The target is a phage tail assembly protein from Enterobacterales. The site combines its acidic N-terminal stretch with a helix near the C-terminus and the proline-containing tail that follows.

Target sequence: MKEDAMSDNNTVTLIRPIVRGKETIDKVTITEAMGQPGCLRGLKLYDVLQSDVDSMFKLLPRVTSPVLTEVELVTMDGRDFTQLTIMAVSFLAPPSAL

The binder is a nanobody, numbered sequentially along its chain rather than by an antibody scheme.

Starting sequence: EVQLVESGGGLVQPGGSLTLSCAASGFTIRYFRMAWYRQAPGKKRELVAGVSAINSAEYMDSVKGRFTISRDNAKNSVYLQMNSLRAEDTAVYYCAAKTAGMKEYPYWGQGTLVTVSS

This is the structural model for those sequences.
């Protein structure tokens, strides 16, 4: 059986899908770029670790697939934004002390 | 010190149920992917179920519909509800934790034995 394939997706299923003309985005994946400091250029690591909203508006376009625009992030369902934020921060979480 | 401690294993008849618990200490599971693995005698350890930091659960095919993984971040714990148990579910069950960016699980519990026999 294909046991290992089931456990490693970093995908958020959106509660309220994003409409782009005739297309609908209902799933967004946090990419492996989130695990590398390059995605944090111009941002403060402390702010990202604290889920600073302005920082997340800048960060998430760099690390989402499909790429979400800042306008989409500002106007999306807040629950979906929260889930994307949790998933992104989970790449950087240390074993202790968060 | 990081610890994962499993409990709830035991002897159960086929068709029975058990709930496994995994209590984490030394870290918060909030941002971690949590998983249950199992290893039967003479076999390789296999992934049974996983749950992401946003509570998205996945299961191996043979346990779908019978097992439910859940997490309780407030209690820093993860659970595996096992229903309709079969002899092939007999194994030592391990709790494991990793962050989303890791390929492998660095943190493991010591395991709890589940025996399903007539």
């Amino acid at each position: 059986m294909k046991e290992d394939a089931m456990s490693d997706n970093n995908t958020v299923t959106l509660i309220r899908p994003i409409v782009r003309g005739k297309e609908t985005i209902d799933k967004v994946t946090i990419t492996e770029a989130m695990g590398q400091p390059g995605c944090l250029r111009g941002l403060k690591l402390y702010d990202v670790l604290q889920s600073d909203v302005d920082s997340m508006f800048k960060l998430l376009p760099r690390v989402t697939s499909p790429v979400l625009t800042e306008v989409e992030l500002v106007t999306m369902d807040g629950r979906d934004f929260t889930q994307l934020t949790i998933m992104a921060v989970s790449f950087l979480a240390p074993p202790s002390a968060l | 010190e990081v610890q994962l401690v499993e409990s709830g294993g035991g002897l159960v008849q086929p068709g029975g149920s058990l709930t496994l618990s995994c209590a984490a200490s030394g870290f918060t599971i909030r941002y971690f992917r949590m998983a249950w693995y199992r290893q039967a005698p003479g076999k390789k350890r296999e992934l049974v179920a996983g749950v992401s930091a946003i509570n998205s659960a996945e299961y191996m095919d043979s346990v779908k519909g019978r097992f439910t993984i859940s997490r309780d971040n407030a209690k820093n714990s993860v659970y595996l509800q096992m229903n309709s148990l079969r002899a092939e579910d007999t194994a030592v069950y391990y709790c494991a934790a990793k962050t989303a960016g890791m390929k492998e699980y660095p943190y493991w519990g010591q395991g709890t034995l589940v025996t399903v026999s007539s």

All structures and outcomes here come from computation, and none is measured in the laboratory.

In the starting model, the binder's Tyr31, Ile54 and Ala100 rest on the target's helix, while its Phe27, Phe32 and Tyr107 gather around the target's Pro95. Arg33 and Lys98 of the binder face the target's Asp8. Each mutant is made from the best design so far, called the reference, and compared with it.

What does F27Y/G101E do to the starting design? The mutant underperforms in silico. Beforehand, the binder's Phe27 lies against the target's Pro95 and Gly101 grazes the target's Phe91. Both substitutions add polarity beside nonpolar groups, a possible cost, but the mutant cannot be placed reliably enough to tell.

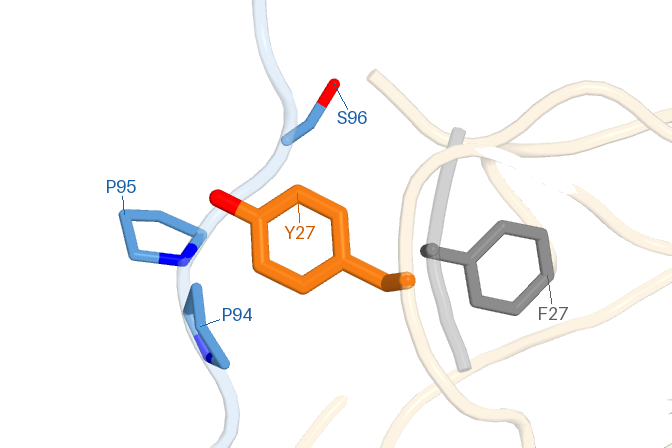
F27Y beside the target's Pro94, Pro95 and Ser96, with the old side chain gray, the new one orange and target residues blue. Only one of the repeated predictions is pictured each time, with dashes for its possible hydrogen bonds; the text counts only contacts that most of the models share.

How does I54W/T99G fare? Its predicted effect is strongly negative. Ile54, in CDR2, normally nestles among the target's Val12, Gln83, Ile86 and Met87. Tryptophan may be too bulky there, and glycine may loosen CDR3, though no dependable model of the complex emerges to support either idea.

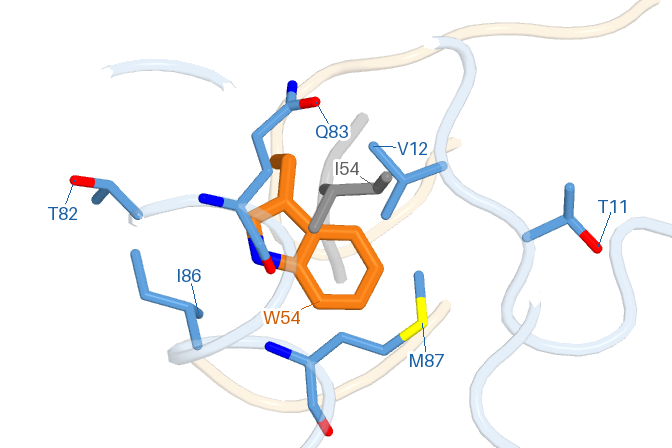
I54W with the target's Val12, Gln83, Ile86 and Met87.

What follows from S56Q/T99N? This mutant is superior by the score and becomes the reference. Ser56 has no lasting partner, whereas Gln56 hydrogen-bonds to the backbone of the target's Thr11. In CDR3, the light touch of Thr99 gives way to Asn99, which leans on the target's Phe91 and bonds to its Ala93 backbone. Both amides seem to reach backbone groups that the shorter hydroxyl side chains miss, so neither can take sole credit.

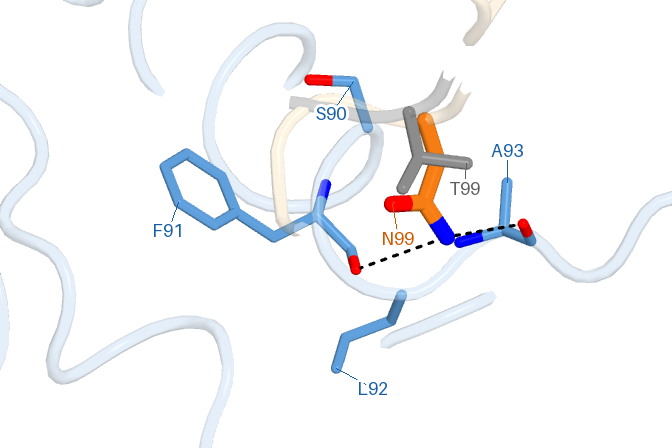
T99N beside the target's Ser90, Phe91 and Ala93.

Does R33H/S52N help or hurt? It is favored by the calculation, and both substitutions carry forward. His33 offers the target's Asp8 a hydrogen bond in place of arginine's salt bridge, and gives up a bond to the backbone of the target's Asn9. Asn52 now bonds to that backbone, where Ser52 hardly makes contact, which may compensate. The binder's Asn99 also gains a bond to the target's Ser90 backbone.

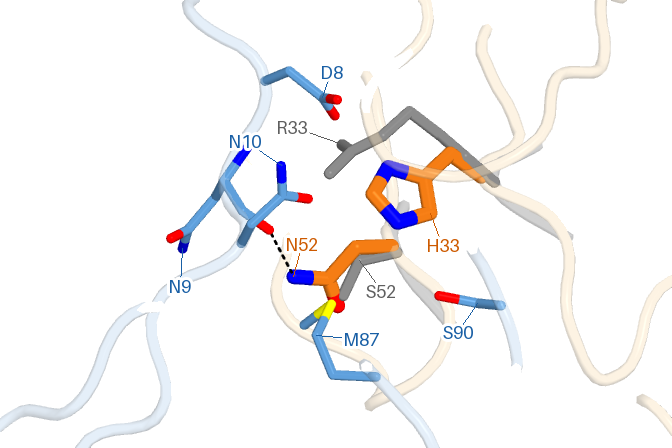
R33H/S52N near the target's Asp8, Asn9 and Met87.

Where does F32Y/H33A rank? It is inferior by the score. Ala33 cannot make histidine's hydrogen bond to the target's Asp8, and Tyr32 only skims the tail where Phe32 sits against the target's Pro95. Either loss could matter, and new bonds from the binder's Glu58 to the target's Ser7 apparently do not repay them.

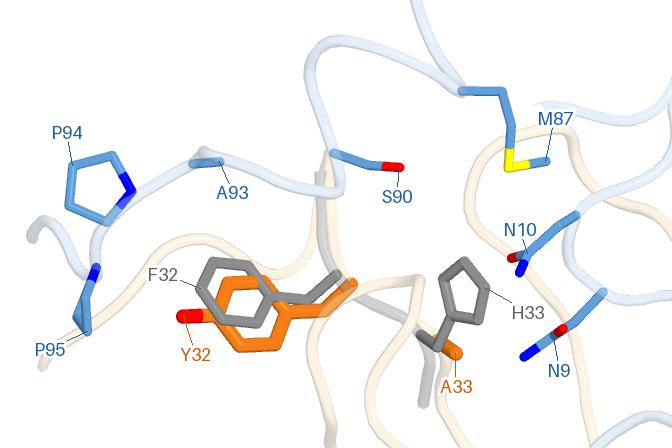
F32Y/H33A with the target's Asn9, Ala93, Pro94 and Pro95.

What happens with G26T/Y31N/I54N? The mutant underperforms badly in silico. Asn31 loses tyrosine's hold on the target's Ile86 and Val89. Asn54 finds a hydrogen bond to the target's Gln83 backbone but lets go of its Val12 and Met87, while Thr26, like glycine, stays marginal. The likely lesson is that a polar bond is a poor trade for covering this hydrophobic face.

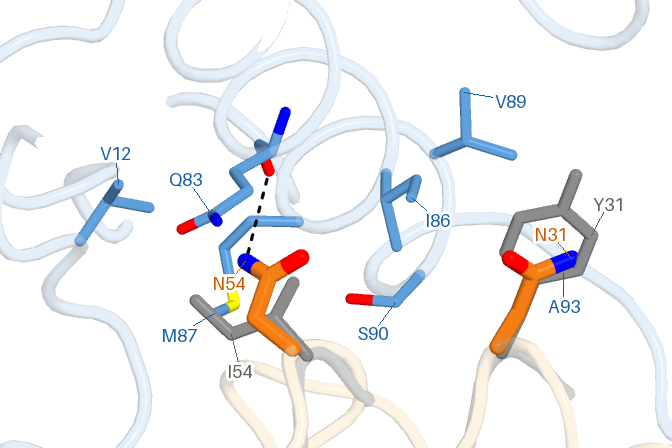
Y31N/I54N against the target's Val12, Gln83, Ile86, Met87 and Val89.

How is G26W/F27N/G101V judged? It is heavily disfavored by the calculation. Trp26 takes over from Phe27 on the target's Pro95, Asn27 bonds to the target's Leu98 backbone, and Val101 meets the target's Phe91. However, the backbone bond from Gly101 to the target's Asp8 disappears, and the binder's Asn99 loses the target's Ser90 and Phe91. Valine may make its contact at the expense of the rest of CDR3.

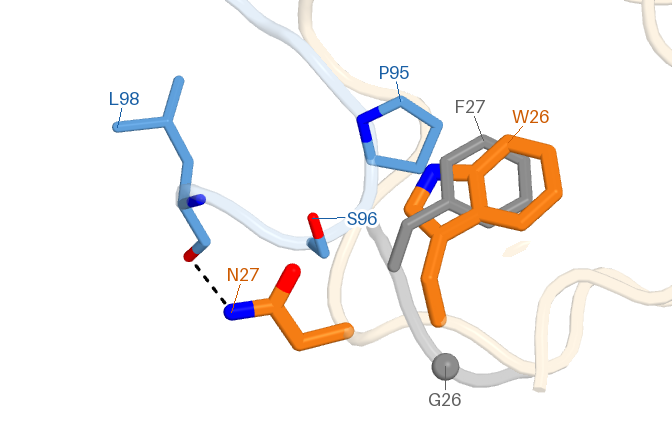
G26W/F27N beside the target's Pro95, Ser96 and Leu98.

Which way does T28P/Q56I/G101A move the design? The predicted effect is negative. Pro28 drops threonine's contact with the target's Leu98, and Ile56 cannot reproduce glutamine's hydrogen bonds to the target's Asn9 and Thr11. Ala101 exchanges the bond to the target's Asp8 for contact with its Phe91. The whole binder also shifts, taking its Phe27 and Phe32 off the target's Pro95, so the cost is hard to localize.

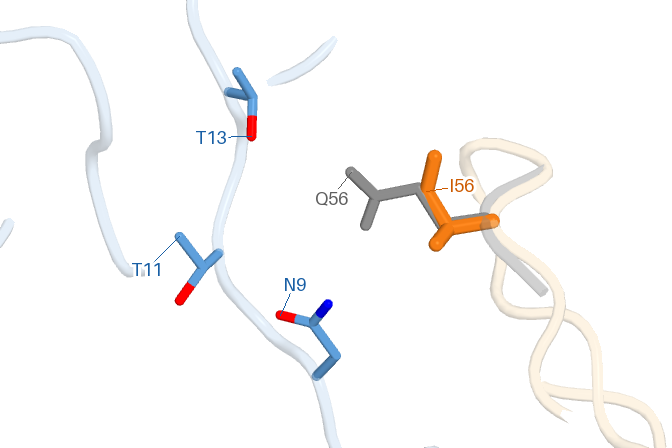
Q56I near the target's Asn9, Thr11 and Thr13.

What about G26V/T28N/I54Y? By the score it is far inferior. No trustworthy arrangement is obtained, so the new contacts are unknown. Thr28's contact with the target's Leu98 is at stake, and tyrosine, like tryptophan earlier, may overfill the space that Ile54 occupies beside the target's Val12 and Met87.

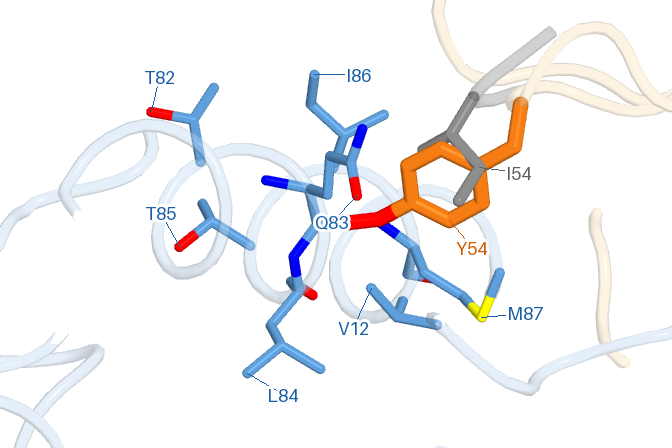
I54Y among the target's Val12, Gln83, Ile86 and Met87.

How much difference does G101S/Y105K make? It has a large negative predicted effect. Neither tyrosine nor lysine at binder position 105 keeps contact with the target, but Ser101 lacks glycine's backbone bond to the target's Asp8. The binder shifts, and CDR1 loses contacts with the target's Ala93, Pro95 and Leu98. Glycine may permit a loop shape that other residues resist, although an indirect effect of Lys105 remains possible.

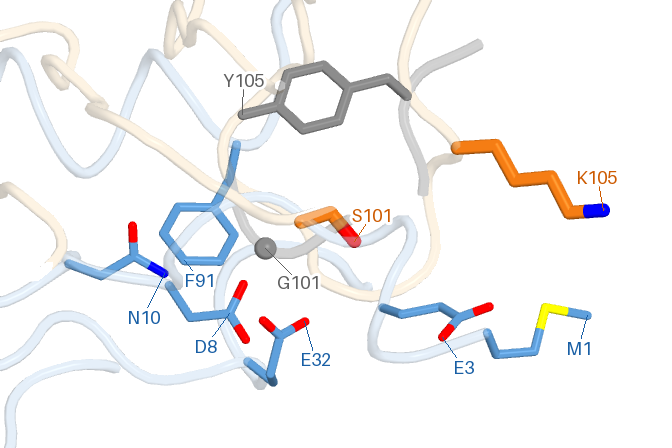
G101S/Y105K with the target's Glu3, Asp8, Glu32 and Phe91.

How does Y31I/H33N/M102R compare with the reference? It underperforms in silico. Ile31 stays on the helix but, unlike tyrosine, misses the target's Ile86. Asn33 loses histidine's hydrogen bond to the target's Asp8, and Arg102 merely brushes that aspartate, as methionine does. A positive charge near an acid does not guarantee a salt bridge.

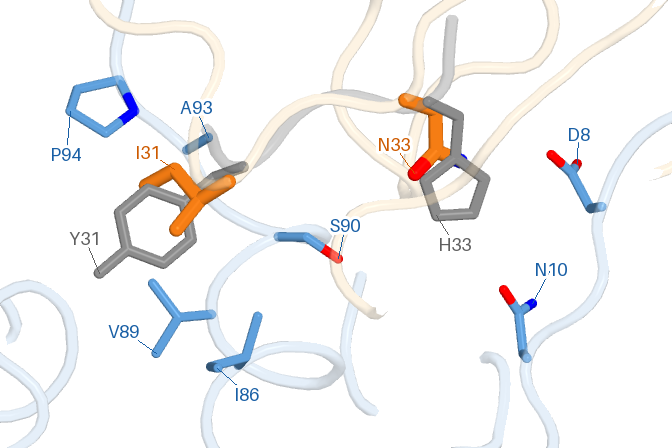
Y31I/H33N near the target's Asp8, Ile86, Val89 and Ser90.

What comes of F32L/Q56S? The predicted effect is about neutral, and the reference stays. Leu32 covers the target's Pro95 as phenylalanine does, suggesting that a nonpolar side chain need not be aromatic here. Ser56 keeps a hydrogen bond to the target's Asn9 while losing the one to its Thr11, and the binder's Tyr107 gains contact with the target's Pro95.

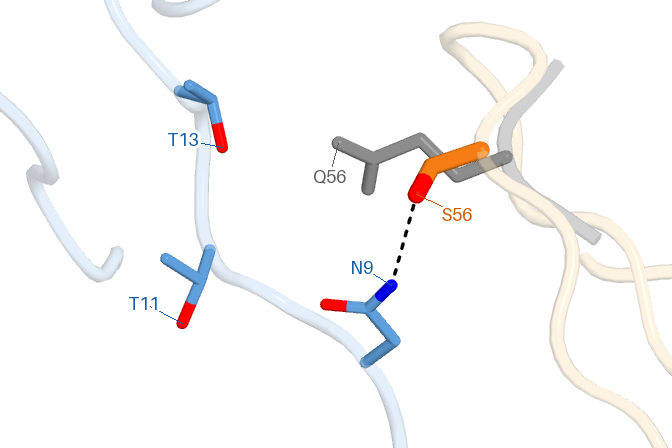
Q56S beside the target's Asn9, Thr11 and Thr13.

Is K98Y/A100E a gain or a loss? The calculation strongly disfavors it. In the reference, Lys98 forms a salt bridge with the target's Asp8, and Ala100 lies against the target's Ser90 and Phe91, bonding backbone to backbone with the serine. The mutant's placement is uncertain, but it removes a complementary charge and probably crowds a close approach to the helix.

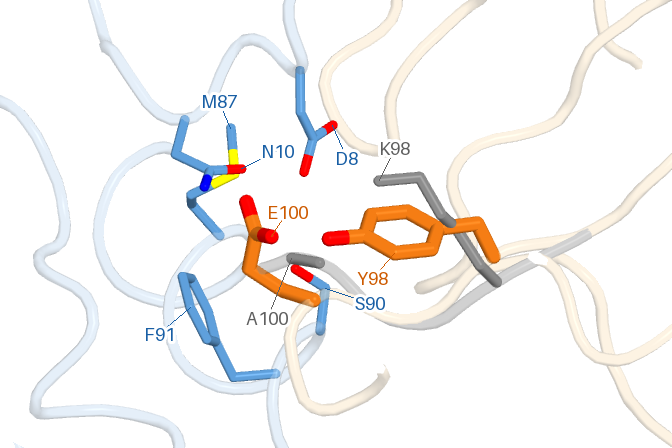
K98Y/A100E laid onto the reference's pose, with the target's Asp8, Ser90 and Phe91.

What is the result of I54L/K98R? The mutant is inferior by the score. Leu54 meets the same target residues as isoleucine, but Arg98 does not retain lysine's salt bridge to the target's Asp8. The binder's Asn99 also loses its bond to the target's Ser90. The missing bridge is a plausible cause, though a subtler misfit of leucine cannot be excluded.

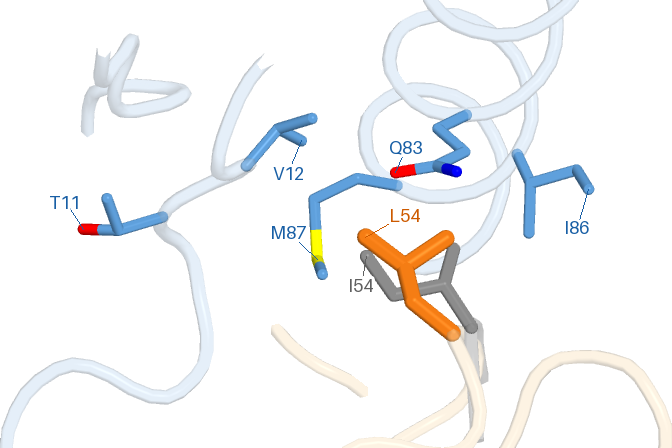
I54L with the target's Val12, Gln83, Ile86 and Met87.

How does G26F/H33R/Q56S turn out? It outperforms the reference in silico and replaces it. Where histidine offers a hydrogen bond, the restored Arg33 forms a salt bridge with the target's Asp8 and bonds to the backbone of its Ser7 and Asn9, now alongside the binder's Asn52. Phe26 scarcely reaches the target's Pro95, and Ser56 gives up glutamine's bonds. The contacts therefore point toward arginine, although no mutant isolates it.

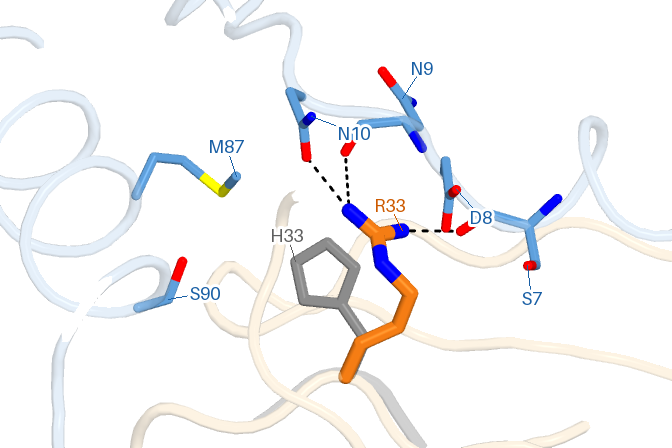
H33R beside the target's Ser7, Asp8 and Asn9.

What does F32W/E58N bring? The predicted effect is sharply negative. Trp32 keeps the target's Pro95 but loses its Pro94. Asn58 bonds to the target's Ser7 backbone, abandoning glutamate's contacts with its Met6 and Asn9. The binder's Asn99 also loses the target's Ser90 and Phe91, suggesting that the disturbance spreads into CDR3.

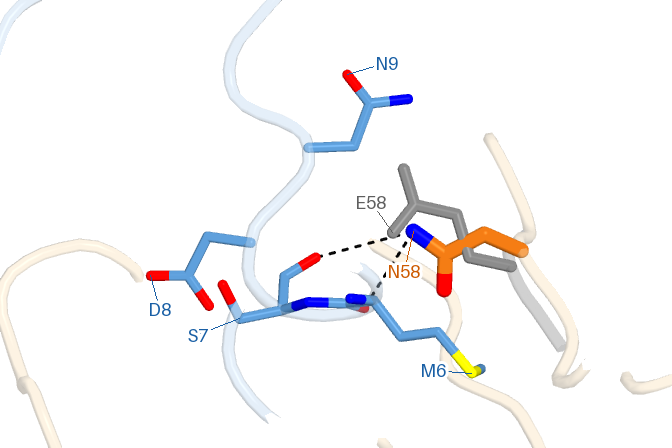
E58N near the target's Met6, Ser7 and Asn9.

Where does N52V/I54A stand? It is far inferior by the score. Valine's side chain cannot replace the hydrogen bond from Asn52 to the target's Asn9 backbone, and alanine probably leaves a gap where Ile54 meets the helix. Both explanations rest on the old contacts, since the mutant settles into no convincing position.

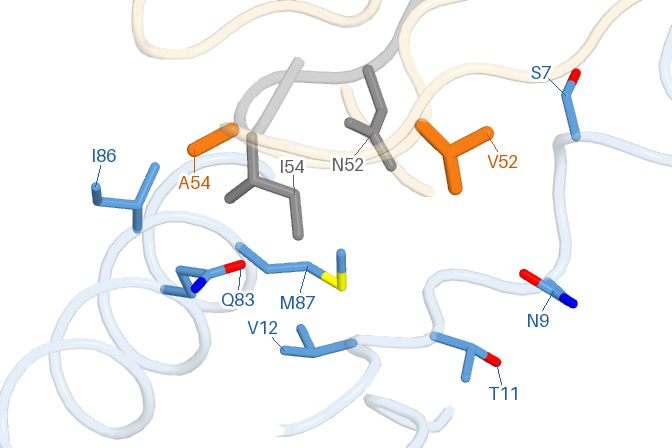
N52V/I54A with the target's Asn9, Val12, Ile86 and Met87.

The best design overall is the one produced by G26F/H33R/Q56S. Because positions 33 and 56 return to their original residues, it differs from the start only by G26F/S52N/T99N. It far outperforms the start in silico, and its interface is predicted with moderate confidence.

Final sequence: EVQLVESGGGLVQPGGSLTLSCAASFFTIRYFRMAWYRQAPGKKRELVAGVNAINSAEYMDSVKGRFTISRDNAKNSVYLQMNSLRAEDTAVYYCAAKNAGMKEYPYWGQGTLVTVSS

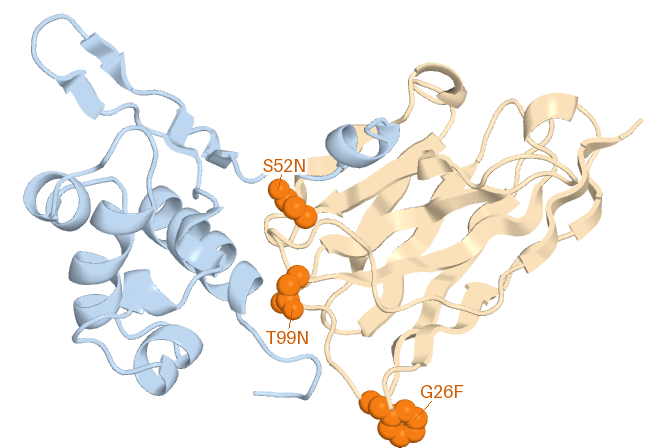
The final complex, with the target pale blue, the binder pale orange and the side chains of G26F/S52N/T99N as orange spheres.

On the target's helix, the predictions favor well-sized nonpolar cover: the binder's Tyr31 lying along it, Ile54 between it and the target's Val12, and a small Ala100 close to its backbone. At the target's N-terminal stretch, they favor the binder's Arg33 and Lys98 paired with the target's Asp8, and Glu58 spanning the target's Met6 and Asn9. Asparagines at binder positions 52 and 99 supply amides for exposed target backbone. The tail prolines suit nonpolar partners, here the binder's Phe27, Phe32 and Tyr107, with leucine apparently tolerated at 32. Binder positions 26 and 56 make little direct contact in the final model.

Since substitutions always come in groups, the cautions are inferences. The predictions favor avoiding aromatic, polar or tiny replacements for the binder's Ile54, smaller side chains at 31, and anything that removes a salt bridge to the target's Asp8. They also favor keeping the binder's Gly101, since every mutant that replaces it underperforms, even when the new side chain finds a contact of its own.